# Editing a nanobody against a heavy metal transport/detoxification protein

The target is the heavy metal transport/detoxification protein from Natronorubrum bangense.

Target sequence: MIGCRESSDVSYTENTPVRYPTSPKTERSLPSRPETPAMKQTTLEVTGMACDGCEATVTDALEALEGVASATADHEAGEVRVEHDETTVDEITVSGTIEDAGYDVAT

Starting nanobody, numbered sequentially along the chain: EVQLVESGGGLVQTGGSLRLSCTASGSVSNLIYWGWYRQVPGTQYELVAGILRSGRIYYEDSVKGRFTISRDNAKNTLYLQMNSLKPEDTGMYYCAGLAPGGPRRSWGQGTQVTVSS

The two are predicted to dock like this:
């Protein structure tokens, strides 16, 4: 059975997708810091962080993503908070990045 | 470098079904997540469904119970089974994924889904 179970939360002419113009030749919007108004703050429950080093690992991974303005992690509370441009970095991107860093996202 | 190619879109009547496929070049076991987005002209794109490498699955509220996402790593393919289609499901559907170390998602070119009444 391929993980088709419950996961019910979460909350989501152009006609032709052109190579998604986040790329260099388009406007400058893409490579620089996110200046757009679509910033969102998301808090996730994360287990497996045991110390400040784990917090830094998570926050460094999140802040490497284009579209993340800041990230904080609190291993004692088991929480990670991210300020991000939701059009570029959505919740699945945040959750996946935390799991790639080696920690579990509860929700 | 991962390239994604979608297929399976088309015209279908309300209540019908379609199955979208997305084939990836290169290894898909590396993808942090892999999923489907859609865009209705004049709007922002939105996540329809996604699978994390851990197996965790996300669905947009409006498609829960109607759409099912699955993946076949041996075939490097992601599927979206869309049942009970409605006119508001009309849009361009994109396959997207995030590889480790990449700062941004890789996108396919999209496949059109049109649901007529």
């Amino acid at each position: 059975m391929i993980g088709c179970r419950e996961s019910s939360d979460v909350s989501y002419t152009e006609n032709t997708p052109v190579r998604y113009p986040t790329s260099p030749k388009t406007e400058r919007s893409l490579p620089s810091r996110p200046e757009t108004p679509a910033m969102k703050q998301t808090t996730l429950e994360v287990t497996g962080m045991a110390c400040d080093g784990c917090e830094a690992t998570v926050t460094d991974a999140l802040e490497a993503l284009e579209g993340v303005a800041s990230a904080t992690a609190d291993h004692e509370a088991g929480e990670v908070r991210v300020e991000h441009d939701e059009t570029t970095v959505d919740e699945i991107t945040v959750s996946g990045t935390i799991e790639d860093a080696g920690y579990d996202v509860a929700t | 470098e991962v390239q994604l190619v979608e297929s399976g879109g088309g015209l279908v009547q309300t209540g019908g079904s379609l199955r979208l496929s997305c084939t990836a070049s290169g290894s898909v076991s590396n993808l942090i997540y892999w999923g489907w987005y859609r865009q209705v002209p004049g709007t922002q794109y939105e996540l329809v469904a996604g699978i994390l490498r851990s197996g965790r699955i996300y669905y947009e509220d409006s498609v829960k119970g109607r759409f099912t996402i699955s993946r076949d790593n041996a075939k490097n393919t992601l599927y979206l089974q869309m049942n009970s289609l409605k006119p508001e499901d009309t849009g361009m559907y994109y396959c997207a994924g995030l590889a480790p170390g990449g700062p941004r998602r890789s996108w396919g070119q999209g496949t059109q889904v049109t649901v007529s009444s």

All structures and effects on binding described here are computed predictions, untested by experiment.

1. Predicted affinity after I32->H, in the binder's CDR1, stands below that of the starting design, our first reference. The isoleucine rests against G96 and D100 on a target helix, while the histidine variant cannot be placed reliably on the target. Glycine leaves an open patch on a helix surface, which an aliphatic side chain probably covers better than a polar ring does. The edit is dropped.

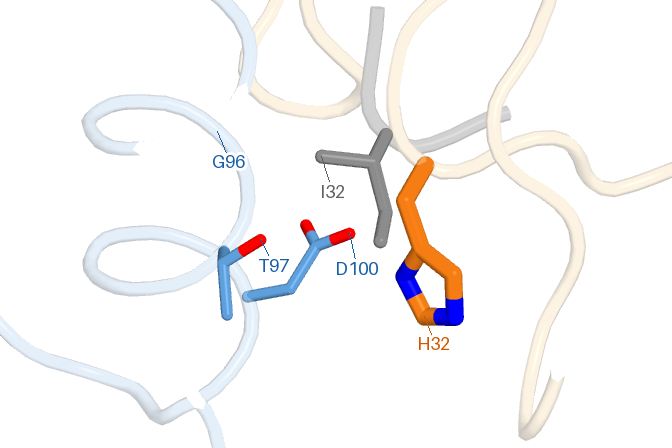
I32->H near target G96, T97 and D100, with the old side chain in gray, the new one in orange and target residues in blue. Only one of the repeated predictions is pictured each time, with dashes for its possible hydrogen bonds; the text counts only contacts that most of the models share.

2. If you make Y33->W in CDR1 and R105->H in CDR3, predicted binding falls sharply. In the reference, binder Y33 lies against target I92 and T93 and hydrogen-bonds to T93. Binder R105 forms a salt bridge with target D90 and hydrogen-bonds to the loop backbone at T87 and T88. The variant has no dependable pose. Tryptophan may be too bulky, and histidine lacks arginine's reach and steady charge, so either could be responsible. Neither is kept.

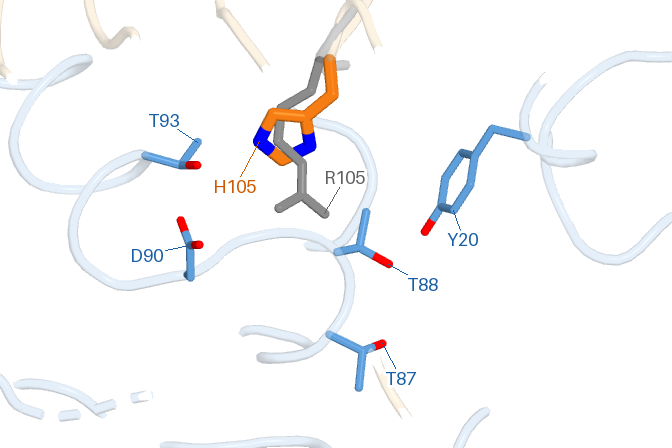
R105->H overlaid on the reference pose, with target T87, T88 and D90.

3. With P100->R in place in CDR3, modeled binding is stronger than for the reference. The proline only grazes target D100, whereas arginine lies against it and forms a salt bridge. The pose shifts, and binder R56 loses its hydrogen bond to the backbone of target V105. Bringing a positive charge to this acidic stretch of helix appears to outweigh that loss, and the variant becomes the reference.

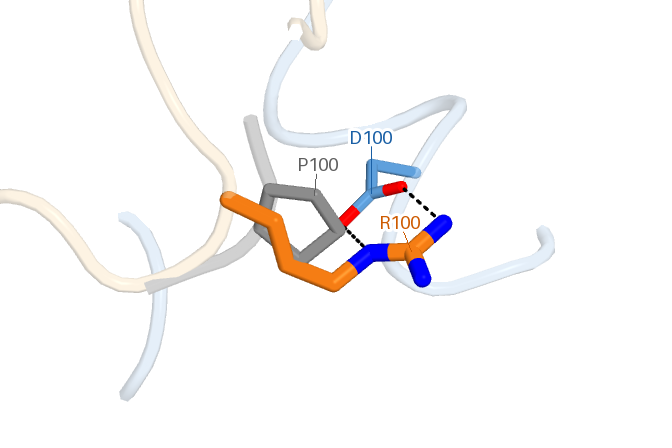
The binder's P100->R edit beside target D100.

4. Y33->F in CDR1 and L52->P in CDR2, applied together, are predicted to yield a far looser binder. Both original side chains touch target I92, and without them no convincing complex emerges. Phenylalanine lacks the hydroxyl for a hydrogen bond to target T93, while proline offers less hydrophobic reach than leucine and may distort CDR2. The effects cannot be separated, and the reference stays.

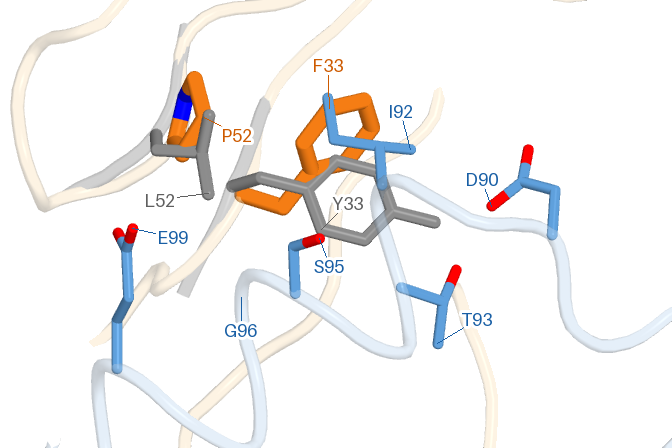
Y33->F and L52->P overlaid on the reference pose, with target I92, T93 and G96.

5. Computed affinity after W34->M in CDR1 and S54->F in CDR2 stands above that of the reference. Binder position 34 makes no lasting target contact with either side chain. At 54, serine's hydrogen bond to target E99 gives way to a glancing touch from phenylalanine. Elsewhere, binder L52 gains contact with target G96, and binder R56 recovers its bond to the target's V105 backbone. The benefit may therefore be indirect, through a small resettling of CDR2. Both edits carry forward.

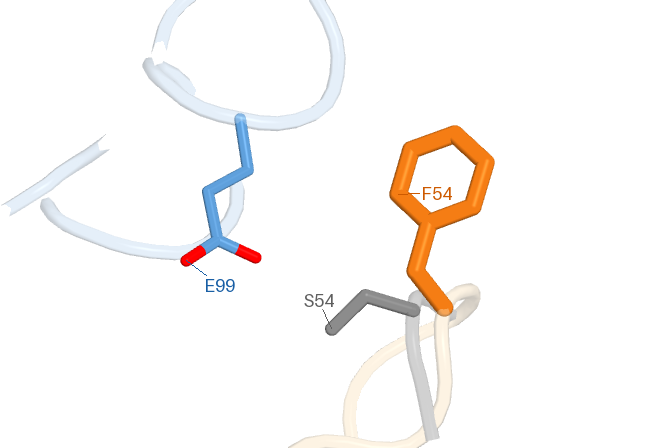
S54->F beside target E99.

6. If you make V28->T in CDR1 and F54->S in CDR2, predicted binding stays about the same. Binder position 28 has no steady contact before or after, and the restored serine again hydrogen-bonds to target E99. That bond seems to add little, perhaps because water can serve the glutamate equally well. The result hints that M34 matters more than F54 in the previous gain, though the edit at 28 clouds the comparison. The reference keeps V28 and F54.

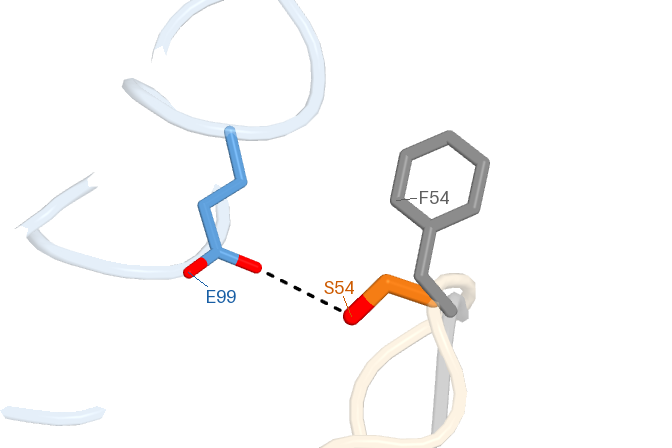
F54->S beside target E99.

7. With R100->T and R104->I in CDR3, binding is expected to be much weaker than for the reference. The arginines form salt bridges with target D100 and E66, respectively, and the variant finds no well-defined position on the target. Neither replacement carries a charge to pair with these acids. That plausibly explains the drop, without showing which arginine matters more. Both edits are discarded.

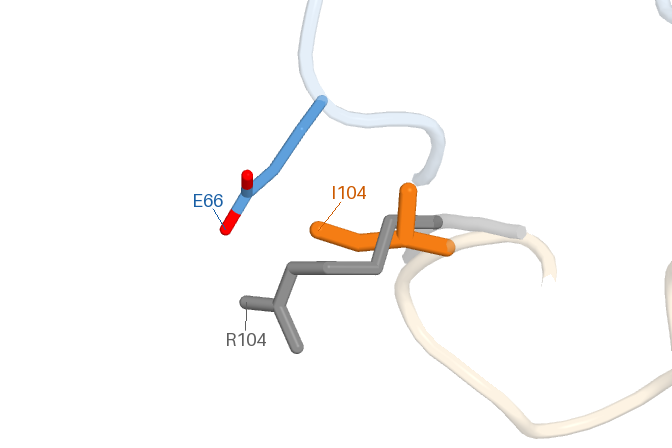
R104->I overlaid on the reference pose, with target E66.

8. R105->N, applied alone in CDR3, yields a far looser binder in the prediction. Arginine links the target's T87 and T88 backbone with the charge of D90, and also rests against T88. With asparagine, the binder's placement becomes uncertain. An amide can donate hydrogen bonds, but this short, neutral one probably cannot span the same loop. The reference retains R105.

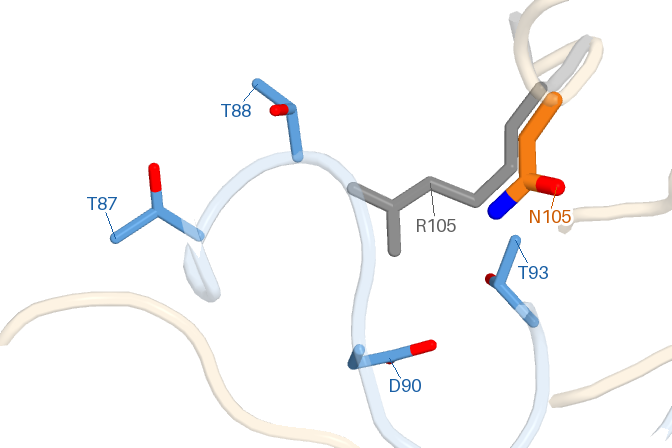
R105->N overlaid on the reference pose, with target T87, T88 and D90.

9. Modeled affinity after G50->I in CDR2 and P103->I in CDR3 stands far below that of the reference. Binder G50 just brushes target I92, while binder P103 sits against target E66 and shares a backbone hydrogen bond with it. The variant gives no trustworthy pose. A branched side chain at 50 may crowd the space that I92 occupies, although disruption at 103 is also possible. Neither edit is adopted.

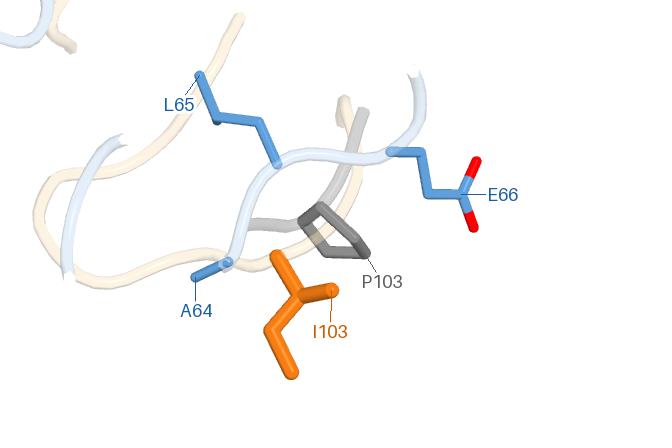
P103->I near target A64, L65 and E66.

10. If you make Y33->H alone in CDR1, predicted binding drops steeply. Tyrosine covers target I92 and T93 and hydrogen-bonds to the latter, but the histidine variant has no reliable arrangement to compare. Its ring is smaller and more polar, so it likely covers I92 poorly and falls short of T93. Simply being aromatic seems insufficient here, and Y33 stays.

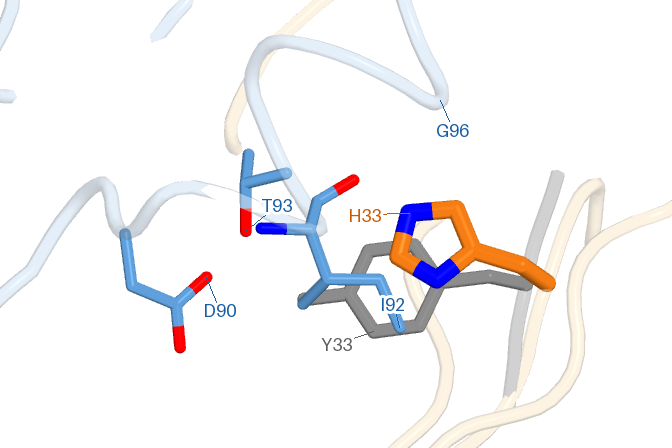
Y33->H overlaid on the reference pose, with target D90, I92 and T93.

11. With Y33->R in CDR1 and G50->H in CDR2, computed binding is much weaker than for the reference. Both positions face target I92, the tyrosine closely and the glycine only lightly, and the edited binder cannot be placed with confidence. A charge beside this hydrophobic residue may be unfavorable, as may a ring where glycine leaves room. The reference is unchanged.

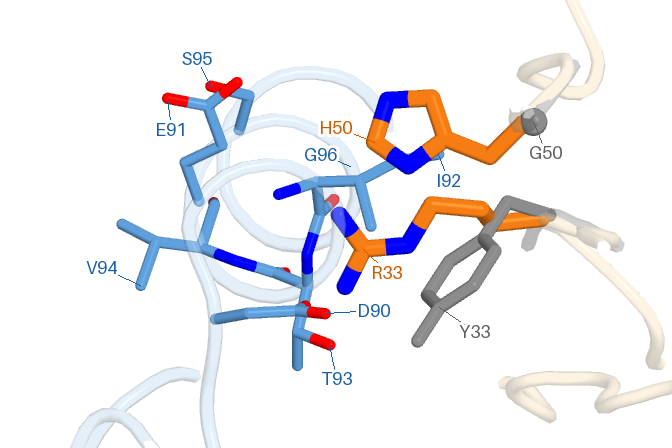
Y33->R and G50->H overlaid on the reference pose, with target residues D90 through G96.

12. I32->L in CDR1 is predicted to yield a looser binder. Leucine keeps isoleucine's contact with target D100 but loses the one with G96. The two side chains are equal in size and similarly hydrophobic, which points to shape. Isoleucine branches right next to the backbone, and that branch may be what covers the glycine. The edit is set aside.

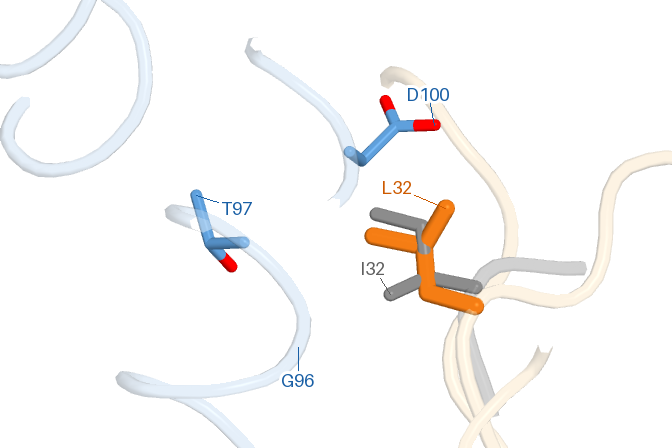
I32->L near target G96, T97 and D100.

13. Expected affinity after L52->N and Y58->R, both in CDR2, stands far below that of the reference. Binder L52 lies against target I92 and G96, while binder Y58 touches I92 and hydrogen-bonds to target S95. No credible pose emerges for the variant. Surrounding I92 with polar and charged groups probably spoils its hydrophobic cover, though neither edit can be blamed alone. Both are dropped.

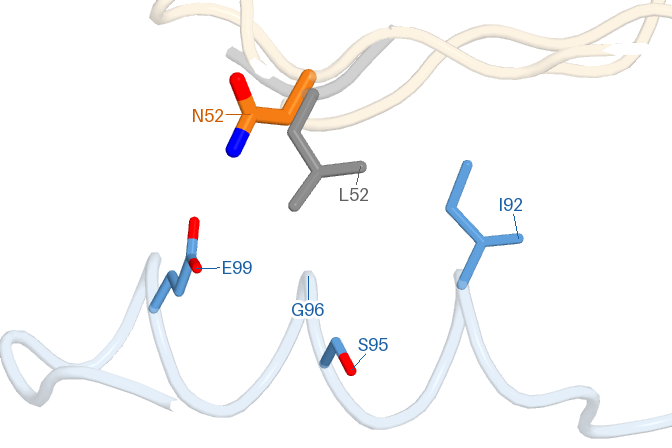
L52->N overlaid on the reference pose, with target I92, S95 and G96.

14. If you make Y58->V in CDR2, predicted binding goes up. Valine gives up tyrosine's contacts with target I92 and S95 and makes no steady ones of its own. Binder R56 now hydrogen-bonds to S95 and releases the backbone of target V105, while binder L52 loses contact with target G96. The smaller residue may give R56 better access to the helix, but the contacts only partly explain the gain. This variant becomes the reference.

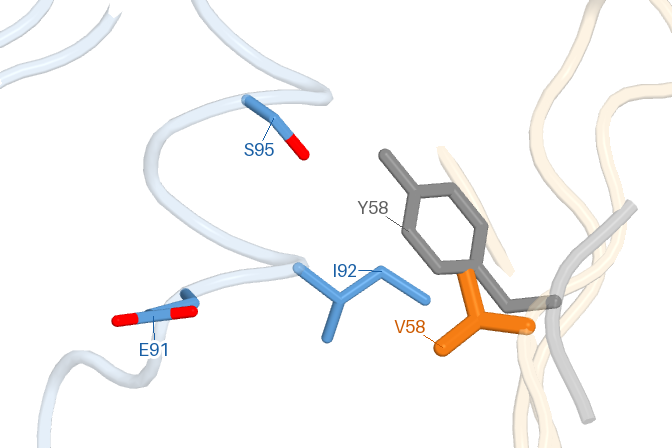
Y58->V near target E91, I92 and S95.

15. With R104->P in CDR3, modeled binding is far weaker than for the reference. The salt bridge to target E66 disappears, proline makes no lasting contact, and the pose shifts. Binder P103 loses both its backbone hydrogen bond and its packing with E66, and binder L98 leaves target L65. New contacts, from binder P103 to target L65 and binder L52 to target S95, apparently do not compensate. Proline probably reshapes the loop as well as removing a charge, and R104 is retained.

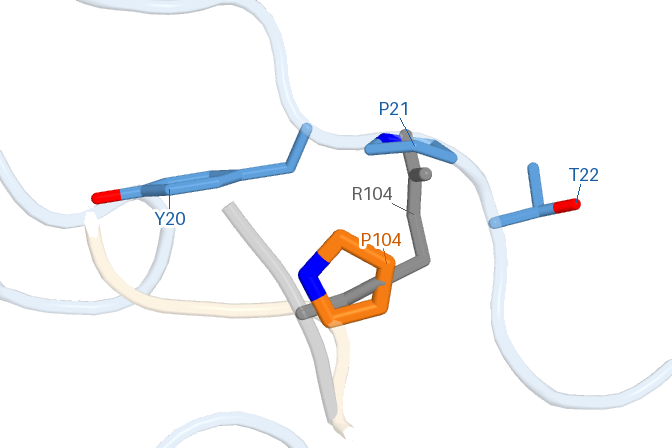
R104->P with the reference binder overlaid on the new pose, near target Y20, P21 and T22.

16. F54->W and R56->T, applied together in CDR2, give a binder computed to be much looser. Tryptophan only skims target E99, as phenylalanine does. Threonine also skims E99, in place of arginine's salt bridge to it and hydrogen bond to target S95. Binder L52 regains contact with target G96. Losing the arginine's interactions is the likelier cause, although that edit is not tested alone. Neither carries forward.

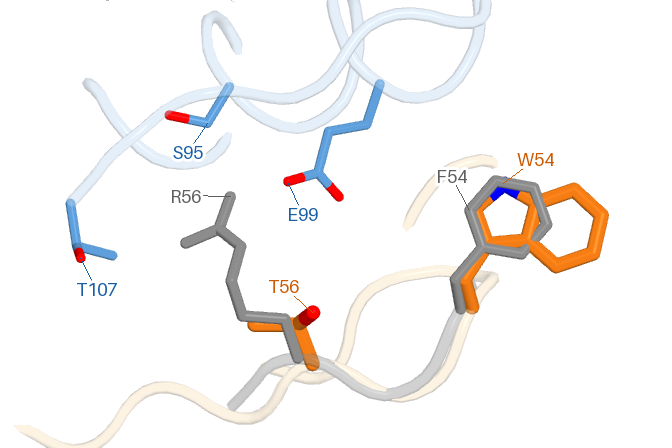
R56->T and F54->W near target S95, E99 and T107.

17. Predicted affinity after I32->V in CDR1 and P103->T in CDR3 stands above that of the reference. Valine, branched near the backbone like isoleucine, keeps contact with target G96 and D100. Threonine preserves the backbone hydrogen bond to target E66 but not proline's packing against it. The pose shifts, and binder L52 meets G96 again. A trimmer side chain at 32 or a more flexible CDR3 could improve the fit, and both edits enter the reference.

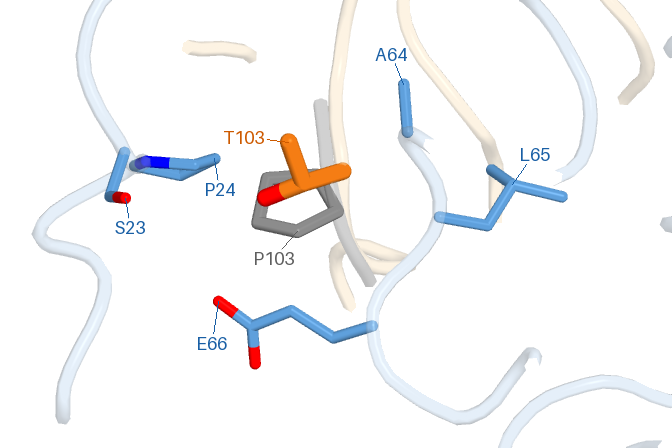
P103->T with the previous binder overlaid on the new pose, near target A64, L65 and E66.

18. If you make R105->P in CDR3, modeled binding falls a long way. Arginine's salt bridge to target D90 and hydrogen bonds to the T87 and T88 backbone give way to faint contact with target T88 and T93. Binder L98 also loses touch with target L65. Proline has neither a charge nor a hydrogen-bond donor, so, as with asparagine, the loss of arginine's hold on this loop is the likely cause. The edit is rejected.

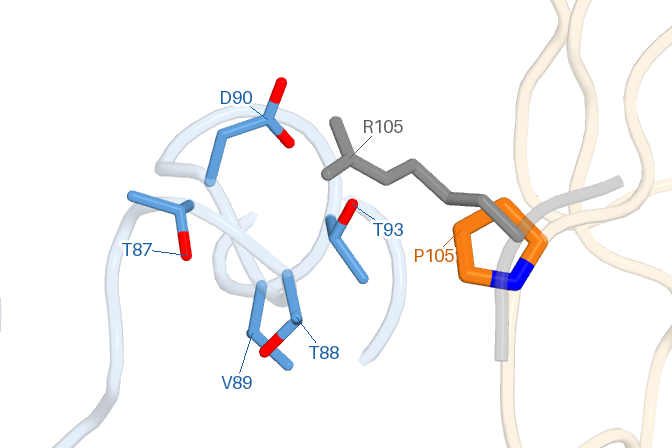
R105->P near target T87, T88, D90 and T93.

The best design overall is variant 17, which is predicted to bind far better than the starting nanobody. It carries I32->V, W34->M, S54->F, Y58->V, P100->R and P103->T.

Final sequence: EVQLVESGGGLVQTGGSLRLSCTASGSVSNLVYMGWYRQVPGTQYELVAGILRFGRIVYEDSVKGRFTISRDNAKNTLYLQMNSLKPEDTGMYYCAGLARGGTRRSWGQGTQVTVSS

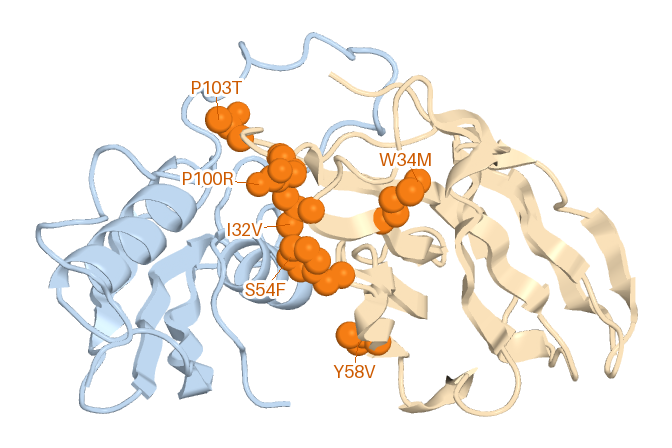
The final complex, with the target in pale blue, the binder in pale orange and side chains that differ from the start as orange spheres.

Against this target, the predictions favor a close hydrophobic fit on the helix bearing I92, T93 and G96. Binder position 33 does best with tyrosine, which combines packing with a hydrogen bond, while binder L47 and L52 add cover around target I92. Position 32 suits isoleucine or valine, both branched near the backbone, over leucine or histidine. Position 58 does better with valine than tyrosine, even at the cost of direct contact.

Around that core, the predictions favor arginines facing the target's acids. Binder R53 and R100 pair with target D100, binder R56 with target E99, binder R104 with target E66, and binder R105 with target D90. Single edits give the clearest support for R100, R104 and R105. The binder's framework Y37 also hydrogen-bonds to target D90, and its position 103 holds the backbone of target E66 with either proline or threonine.

The models argue against replacing the tested arginines with shorter, neutral residues, including proline at binder positions 104 or 105, and against histidine at 33. Bulk at G50 and proline or a polar residue at L52 also look risky for the binder, though that evidence comes only from paired edits. The favored design leaves room for target I92, keeps its surroundings hydrophobic and reaches the neighboring acids with long, positively charged side chains.